Designing a nanobody against a DUF1844 domain-containing protein

The target is a DUF1844 domain-containing protein from unclassified Planctomycetota.

Target sequence: MPQANFALFLSGLATEALIYLGEVENPLTKKKEKNLQRAKYSIDLLNIIEEKTKGNLSDQEKALLEQLLYDLRMRFVKASEK

Starting nanobody, numbered sequentially along its chain: QVQLQESGGGLVQPGGSLRLSCAASGSGFIIPAMGWYRQAPGKQREQVATITPRGETNYADSVKGRFTISRDNAKNTVYLQMNSLKPEDTAVYYCNALIYRPGGPVYESWGQGTQVTVSS

Computed backbone of the complex, before any changes:
Amino acid sequence: MPQANFALFLSGLATEALIYLGEVENPLTKKKEKNLQRAKYSIDLLNIIEEKTKGNLSDQEKALLEQLLYDLRMRFVKASEK
Amino acid sequence: QVQLQESGGGLVQPGGSLRLSCAASGSGFIIPAMGWYRQAPGKQREQVATITPRGETNYADSVKGRFTISRDNAKNTVYLQMNSLKPEDTAVYYCNALIYRPGGPVYESWGQGTQVTVSS
Repeated sequence: MPQANFALFLSGLATEALIYLGEVENPLTKKKEKNLQRAKYSIDLLNIIEEKTKGNLSDQEKALLEQLLYDLRMRFVKASEK
Repeated sequence: QVQLQESGGGLVQPGGSLRLSCAASGSGFIIPAMGWYRQAPGKQREQVATITPRGETNYADSVKGRFTISRDNAKNTVYLQMNSLKPEDTAVYYCNALIYRPGGPVYESWGQGTQVTVSS
């Protein structure tokens, strides 16, 4: 098994967020759906990961996580608008 | 640009097996879904199998129990293990991936295809 990496770990959380923001079709139902509570949960996990990994990431890992959080937060705000 | 490269196609006898691979090259993206599609001569392209980073899968009914999709997220590579091959499985097999770069739209990328031929 090749070495796991941090971007791989983030891919799962980002994917869940995108699915529940309605940006990506849910692979089990084959439908786009919104579940803002689940989307928020995945984004909150990414926030926790950022805090717990402070000072421990390569420049590339840090940049990716920051870009993901910024973009997913913006998409969450947009999805929350009435 | 994300590039998808398929490999592993070829000629095989009925009942045989093949394993297809598809690697995505590049950096700065996440792939929320990867999969395999196929197109036989004169037919529409059809979904064969899809997989998420967490390993959630969906298969076409015609391949359930014979084909297995898997994914090595560290290598951004998807595999299709094809067992119990039938002449009806003869097609060009295409790799497909959804690409997410933060700040941009989620979009599809397609490979060039690899030929699978099942014949006596």

All structures and binding effects described here are computed predictions, not measurements.

1. What does Pro102Arg, in the binder's CDR3 loop, do to predicted affinity? It lowers it sharply. Pro102 lies against the target's helical residues Gln67, Leu68 and Asp71, whereas the arginine design cannot be placed reliably on the target. A long, charged chain may be a poor replacement for a compact ring, even with an acidic residue nearby. The starting design remains the incumbent, the best so far.

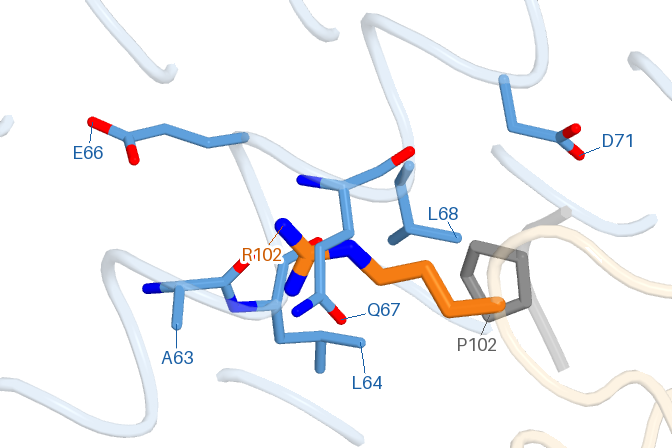
Pro102Arg laid onto the earlier pose near target Gln67, Leu68 and Asp71, with the old side chain gray, the new one orange and target residues blue. Throughout, dashed lines are the polar contacts of just the one model drawn; a bond that most other predictions lack is treated as absent in the text.

2. Where does a design with Pro102Asn and Val106Ala, both in CDR3, land relative to the incumbent? Far below it in predicted binding. The substitutions replace the ring beside target Leu68 with a polar amide and shorten the side chain that meets target Val24. No dependable pose emerges, and the two effects cannot be separated.

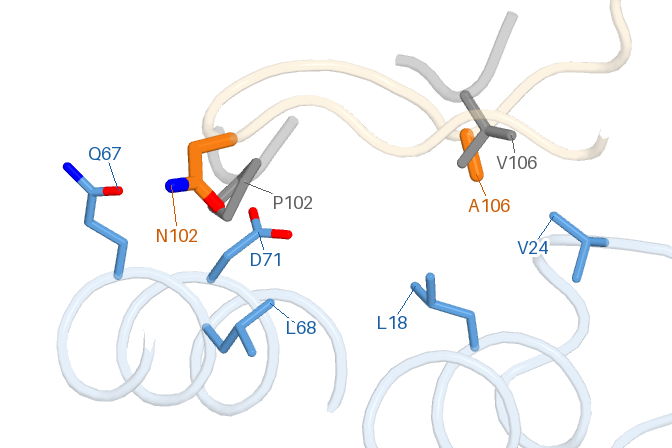
Pro102Asn and Val106Ala with target Leu18, Val24, Gln67, Leu68 and Asp71.

3. Would the Pro102Ala design bind better or worse than the incumbent? Much worse, the prediction says. Alanine is small and nonpolar, yet proline's fit against target Gln67, Leu68 and Asp71 gives way to an uncertain pose. Proline also restricts backbone rotation, so its ring may help hold CDR3 in shape.

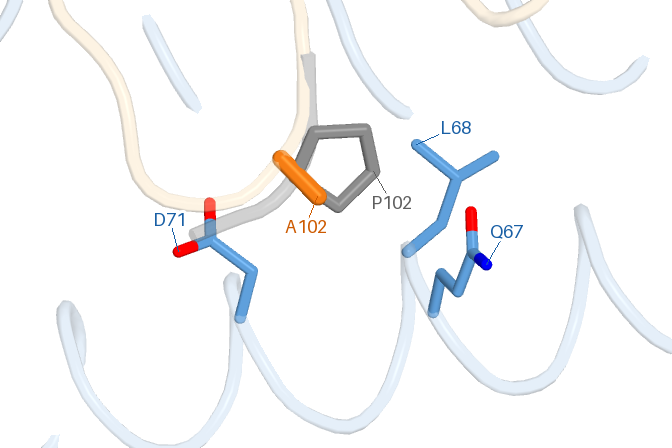
Pro102Ala beside target Gln67, Leu68 and Asp71.

4. Is predicted binding lower or higher after Pro102His? Much lower. Histidine offers a ring to the helical patch around target Leu68, but the design finds no convincing placement. Unlike proline's ring, this one does not close onto the backbone, which may be the difference that matters.

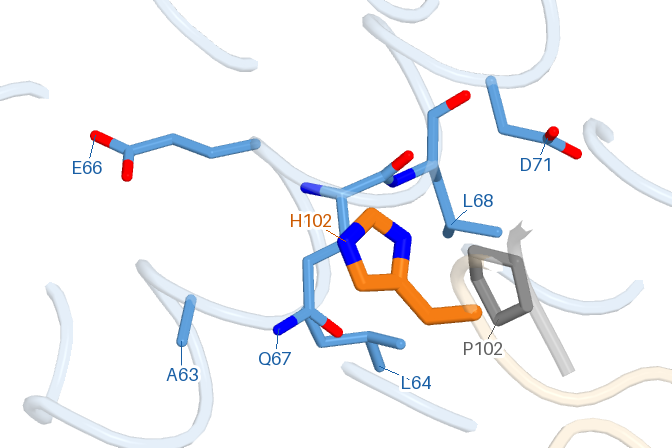
Pro102His laid onto the earlier pose near target Gln67, Leu68 and Asp71.

5. Does Pro102Val compromise predicted binding relative to the incumbent? Yes, severely. Valine is nonpolar and close to proline in size, but no reliable pose shows it taking over the contacts with target Gln67, Leu68 and Asp71. Hydrophobic bulk alone seems insufficient, and Pro102 stays.

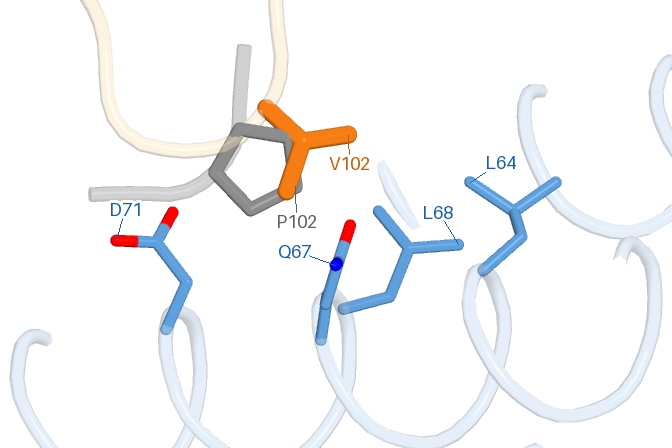
Pro102Val with target Leu64, Gln67, Leu68 and Asp71.

6. Is a design with Thr52Gly and Asn58Arg, both in CDR2, expected to bind less well than the incumbent? Yes, less well. Binder Thr52 rests on Pro27 in a target loop, while Asn58 only grazes target Pro27 and Lys30. The new design's position is uncertain. Glycine removes a packing side chain and arginine could repel Lys30, so either may contribute.

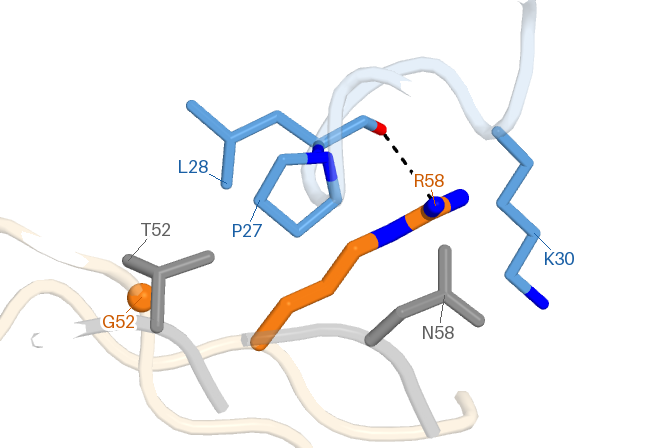
Thr52Gly and Asn58Arg near target Pro27, Leu28 and Lys30.

7. What does Thr52Ile do to the binder's predicted affinity? It raises it. Threonine meets only target Pro27, while isoleucine covers Leu28 as well. Trading a hydroxyl for more hydrocarbon plausibly suits these nonpolar loop residues. Elsewhere, binder Pro53 gains contact with target Gly12, and binder Val106 with target Leu18. This design becomes the incumbent.

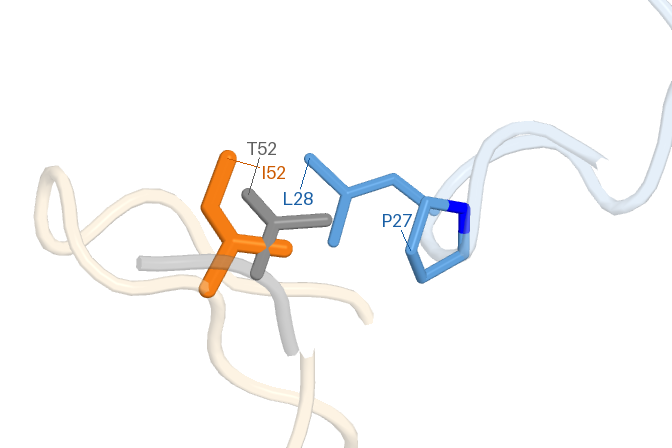
Thr52Ile beside target Pro27 and Leu28.

8. Where does Pro102Gly land relative to the new incumbent? Below it in predicted binding. Glycine merely brushes target Gln67, Leu68 and Asp71, where proline sits snugly, and a hydrogen bond from the binder's framework Tyr37 to target Lys30 disappears. Less packing and a more flexible CDR3 are both likely costs.

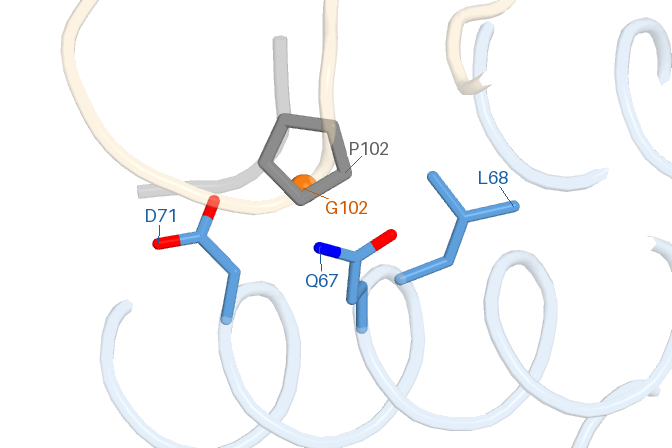
Pro102Gly with target Gln67, Leu68 and Asp71.

9. Would the Pro102Tyr design bind better or worse than the incumbent? Worse, as modelled. Tyrosine lies against target Gln67, Leu68 and Asp71 just as proline does, so the contacts do not explain the loss. The result is consistent with proline contributing through backbone shape.

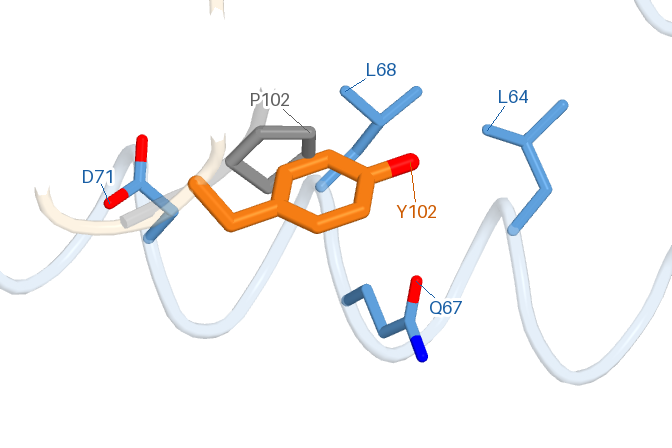
Pro102Tyr near target Leu64, Gln67, Leu68 and Asp71.

10. Is predicted binding lower or higher after Glu56Asp in CDR2? Neither; it is essentially the same. Aspartate keeps the charge but, being shorter, scarcely reaches target Leu28, on which glutamate rests. Binder Pro102 also loses its contact with target Leu68. Neither contact appears decisive here, and the incumbent keeps Glu56.

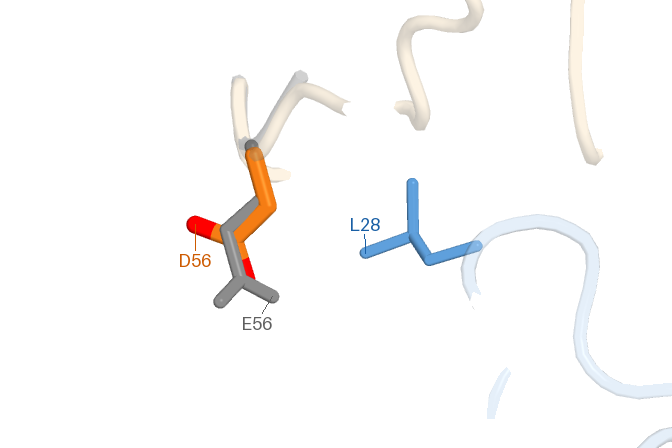
Glu56Asp beside target Leu28.

11. Does Pro102Leu compromise predicted binding relative to the incumbent? Yes, it does. Leucine retains the packing with target Gln67 and Leu68 but not Asp71, and binder Pro53 loses target Gly12. A larger hydrophobic side chain apparently cannot make up for proline's geometry.

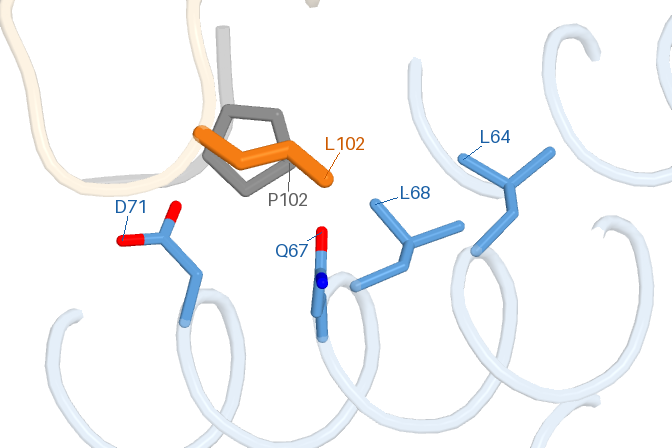
Pro102Leu with target Leu64, Gln67, Leu68 and Asp71.

12. Is a design with Ala33Asn in CDR1 and Tyr100Trp in CDR3 expected to bind less well than the incumbent? Yes, far less well. Tryptophan preserves tyrosine's contacts with target Leu18, Leu68 and Asp71, including the hydrogen bond to Asp71, and adds Ala14 and Leu72. Binder Leu98 also gains target Val24. However, Asn33 gives up alanine's contact with target Pro27, and binder Tyr37, Thr50 and Ile52 lose target Lys30, Pro27 and Leu28, respectively. A loosened hold on this loop may outweigh the gains, though neither substitution can be blamed alone.

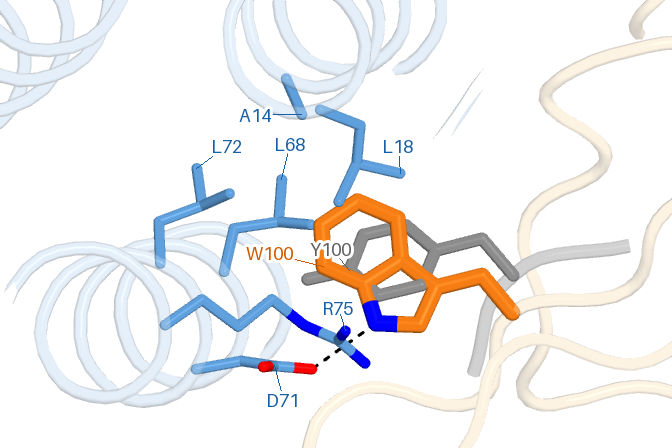
Tyr100Trp among target Ala14, Leu18, Leu68, Asp71, Leu72 and Arg75.

13. What do Pro32Leu in CDR1 and Asn58Ala in CDR2 together do to predicted affinity? They raise it. Leucine keeps proline's contact with target Thr15 and extends along the helix to the nonpolar Leu18, which binder Val106 no longer meets. Ala58 still rests on target Leu28, without asparagine's hydrogen bond to that residue's backbone. Nonpolar side chains may suit both sites, but the credit belongs to the pair. Both join Ile52 in the incumbent.

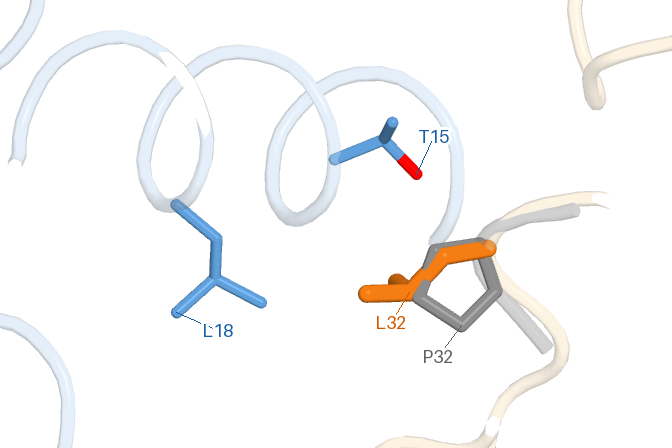
Pro32Leu beside target Thr15 and Leu18.

14. Where does a design with Thr57Phe in CDR2 and Gly104Asn in CDR3 land relative to the incumbent? On par in predicted binding. Either residue at position 57 only skims target Leu28. Position 104 hydrogen-bonds to target Arg75 through its backbone, which asparagine can do as well as glycine. Binder Glu56 loses contact with target Leu28 at no evident net cost. Neither substitution is carried forward.

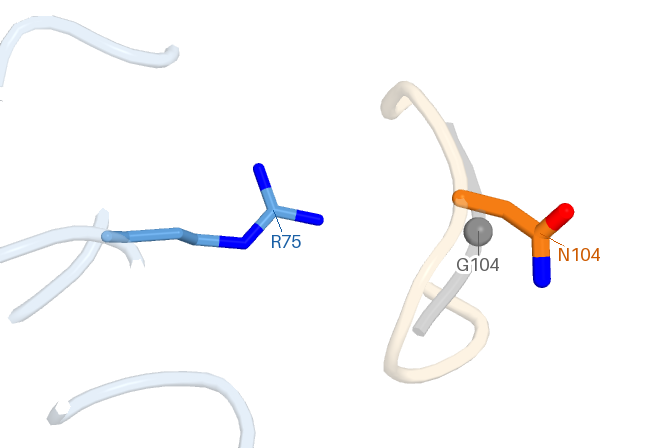
Gly104Asn beside target Arg75.

15. Would the Leu32Gln design bind better or worse than the incumbent? Worse, by prediction. Glutamine still meets target Thr15 and Leu18 and adds a hydrogen bond to Thr15, while binder Val106 regains Leu18. However, binder Ile30 loses target Leu64, and binder Pro53 loses target Gly12. The new bond may not repay those losses and the cost of taking an amide out of water.

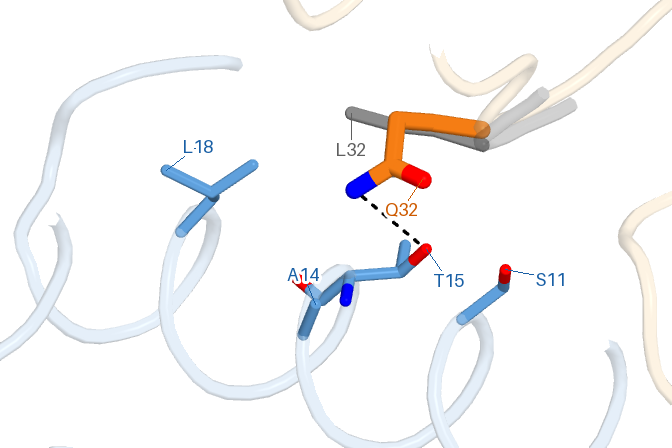
Leu32Gln with target Ser11, Ala14, Thr15 and Leu18.

16. Is predicted binding lower or higher after Ala33Val in CDR1? Far lower. Both side chains touch target Pro27, but with valine, binder Tyr37 loses its hydrogen bond to target Lys30 and binder Thr50 its contact with target Leu28. The site seems to have little spare room, so a branched side chain may nudge the target loop away from its other partners.

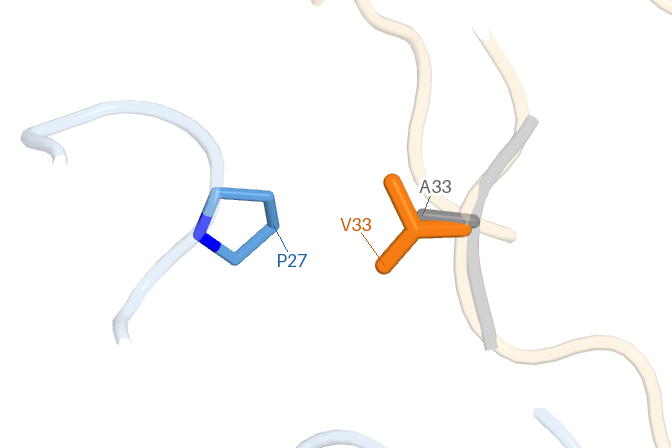
Ala33Val beside target Pro27.

17. Do Ile52Thr and Ala58Asp, both in CDR2, compromise predicted binding relative to the incumbent? Yes, they weaken it. Thr52 keeps target Leu28 but loses Pro27, and Asp58 hardly meets the Leu28 that alanine rests against. Binder Thr50 and Pro53 also lose target Leu28 and Gly12, respectively. Undoing the substitution from design 7 probably contributes, and a charge beside leucine may add to the cost.

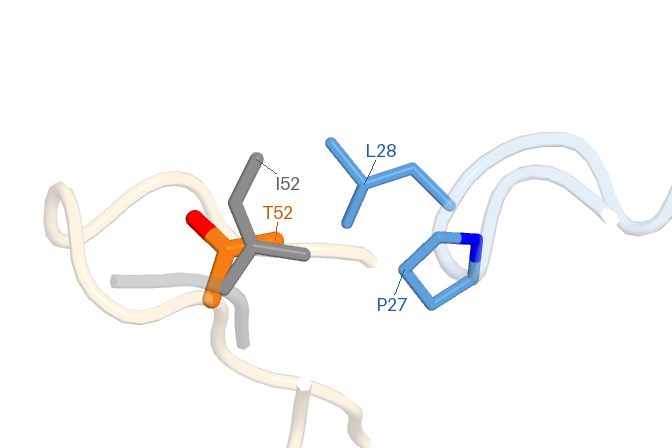
Ile52Thr with target Pro27 and Leu28.

18. Is the Leu32Arg design expected to bind less well than the incumbent? Yes, much less well. Leucine's fit against target Thr15 and Leu18 is replaced by a pose too uncertain to interpret. Together with the glutamine result, this suggests that the patch prefers hydrocarbon to polar or charged groups.

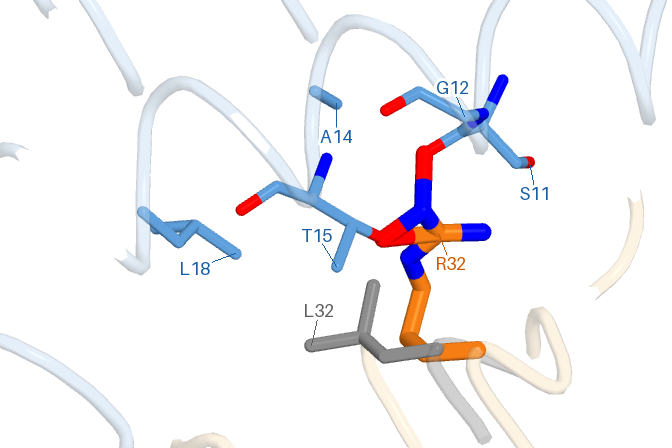
Leu32Arg near target Ser11, Gly12, Ala14, Thr15 and Leu18.

19. What does Val106Ile in CDR3 do to predicted affinity? It raises it. In the incumbent, valine reaches only Val24 in the target loop, whereas isoleucine also reaches the helical Leu18. One extra carbon appears to let it span the two hydrophobic residues, and the substitution is kept.

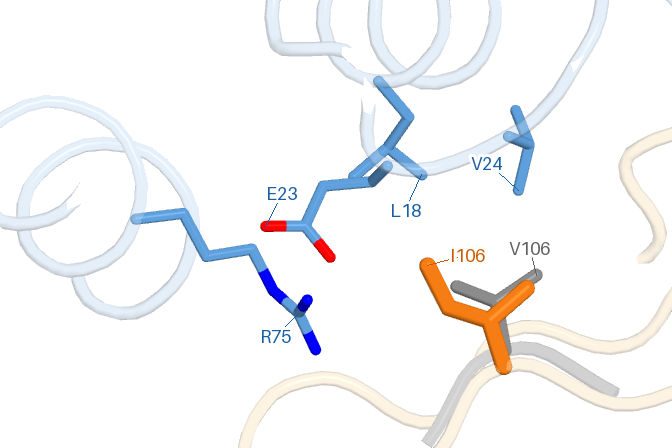
Val106Ile with target Leu18, Glu23, Val24 and Arg75.

Design 19 is the best overall. It carries Pro32Leu, Thr52Ile, Asn58Ala and Val106Ile, has a confidently modelled interface, and is predicted to bind far better than the starting nanobody.

Final sequence: QVQLQESGGGLVQPGGSLRLSCAASGSGFIILAMGWYRQAPGKQREQVATIIPRGETAYADSVKGRFTISRDNAKNTVYLQMNSLKPEDTAVYYCNALIYRPGGPIYESWGQGTQVTVSS

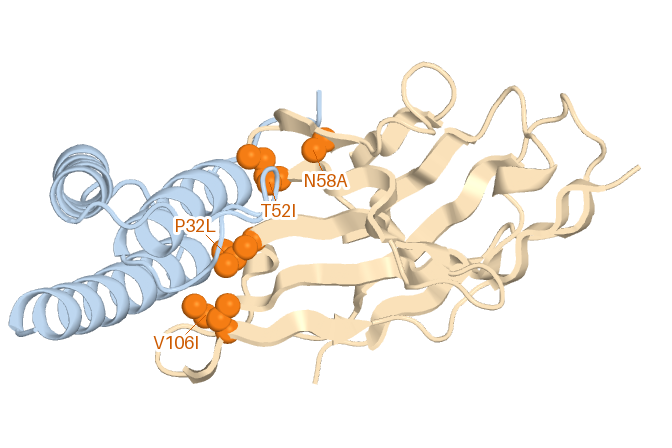
The whole final complex, with the target pale blue, the binder pale orange and the side chains that differ from the start as orange spheres.

The predictions favor a binder that covers the target's nonpolar patches with aliphatic side chains of matching size. Isoleucine at binder position 52 covers target Pro27 and Leu28, and isoleucine at 106 spans target Leu18 and Val24; each helps as a single substitution. Leucine at 32, against target Thr15 and Leu18, is favored together with alanine at 58, against target Leu28. The binder also does best keeping the small Ala33 beside target Pro27, and Pro102, which outperforms every replacement tried even though it rests only on target Gln67 in the final model.

Polar contacts surround this packing. Binder Tyr100 and the Gly103 backbone hydrogen-bond to target Asp71, the Gly104 backbone to target Arg75, and Tyr37 to target Lys30, while binder Arg54 forms a salt bridge with target Glu16. Binder Ile30, Pro53 and Asn73 add packing around target Leu8 and Ser11. No design isolates what these contacts are worth. Binder positions 56, 57 and 104 tolerate the substitutions tried without benefit.

The predictions argue against replacing Pro102, enlarging Ala33, putting a polar or charged side chain at 32, or shrinking Ile52. They also caution against judging a substitution by the contacts it adds, since a new hydrogen bond or broader packing can come with a weaker hold elsewhere, particularly on the target loop from Pro27 to Lys30.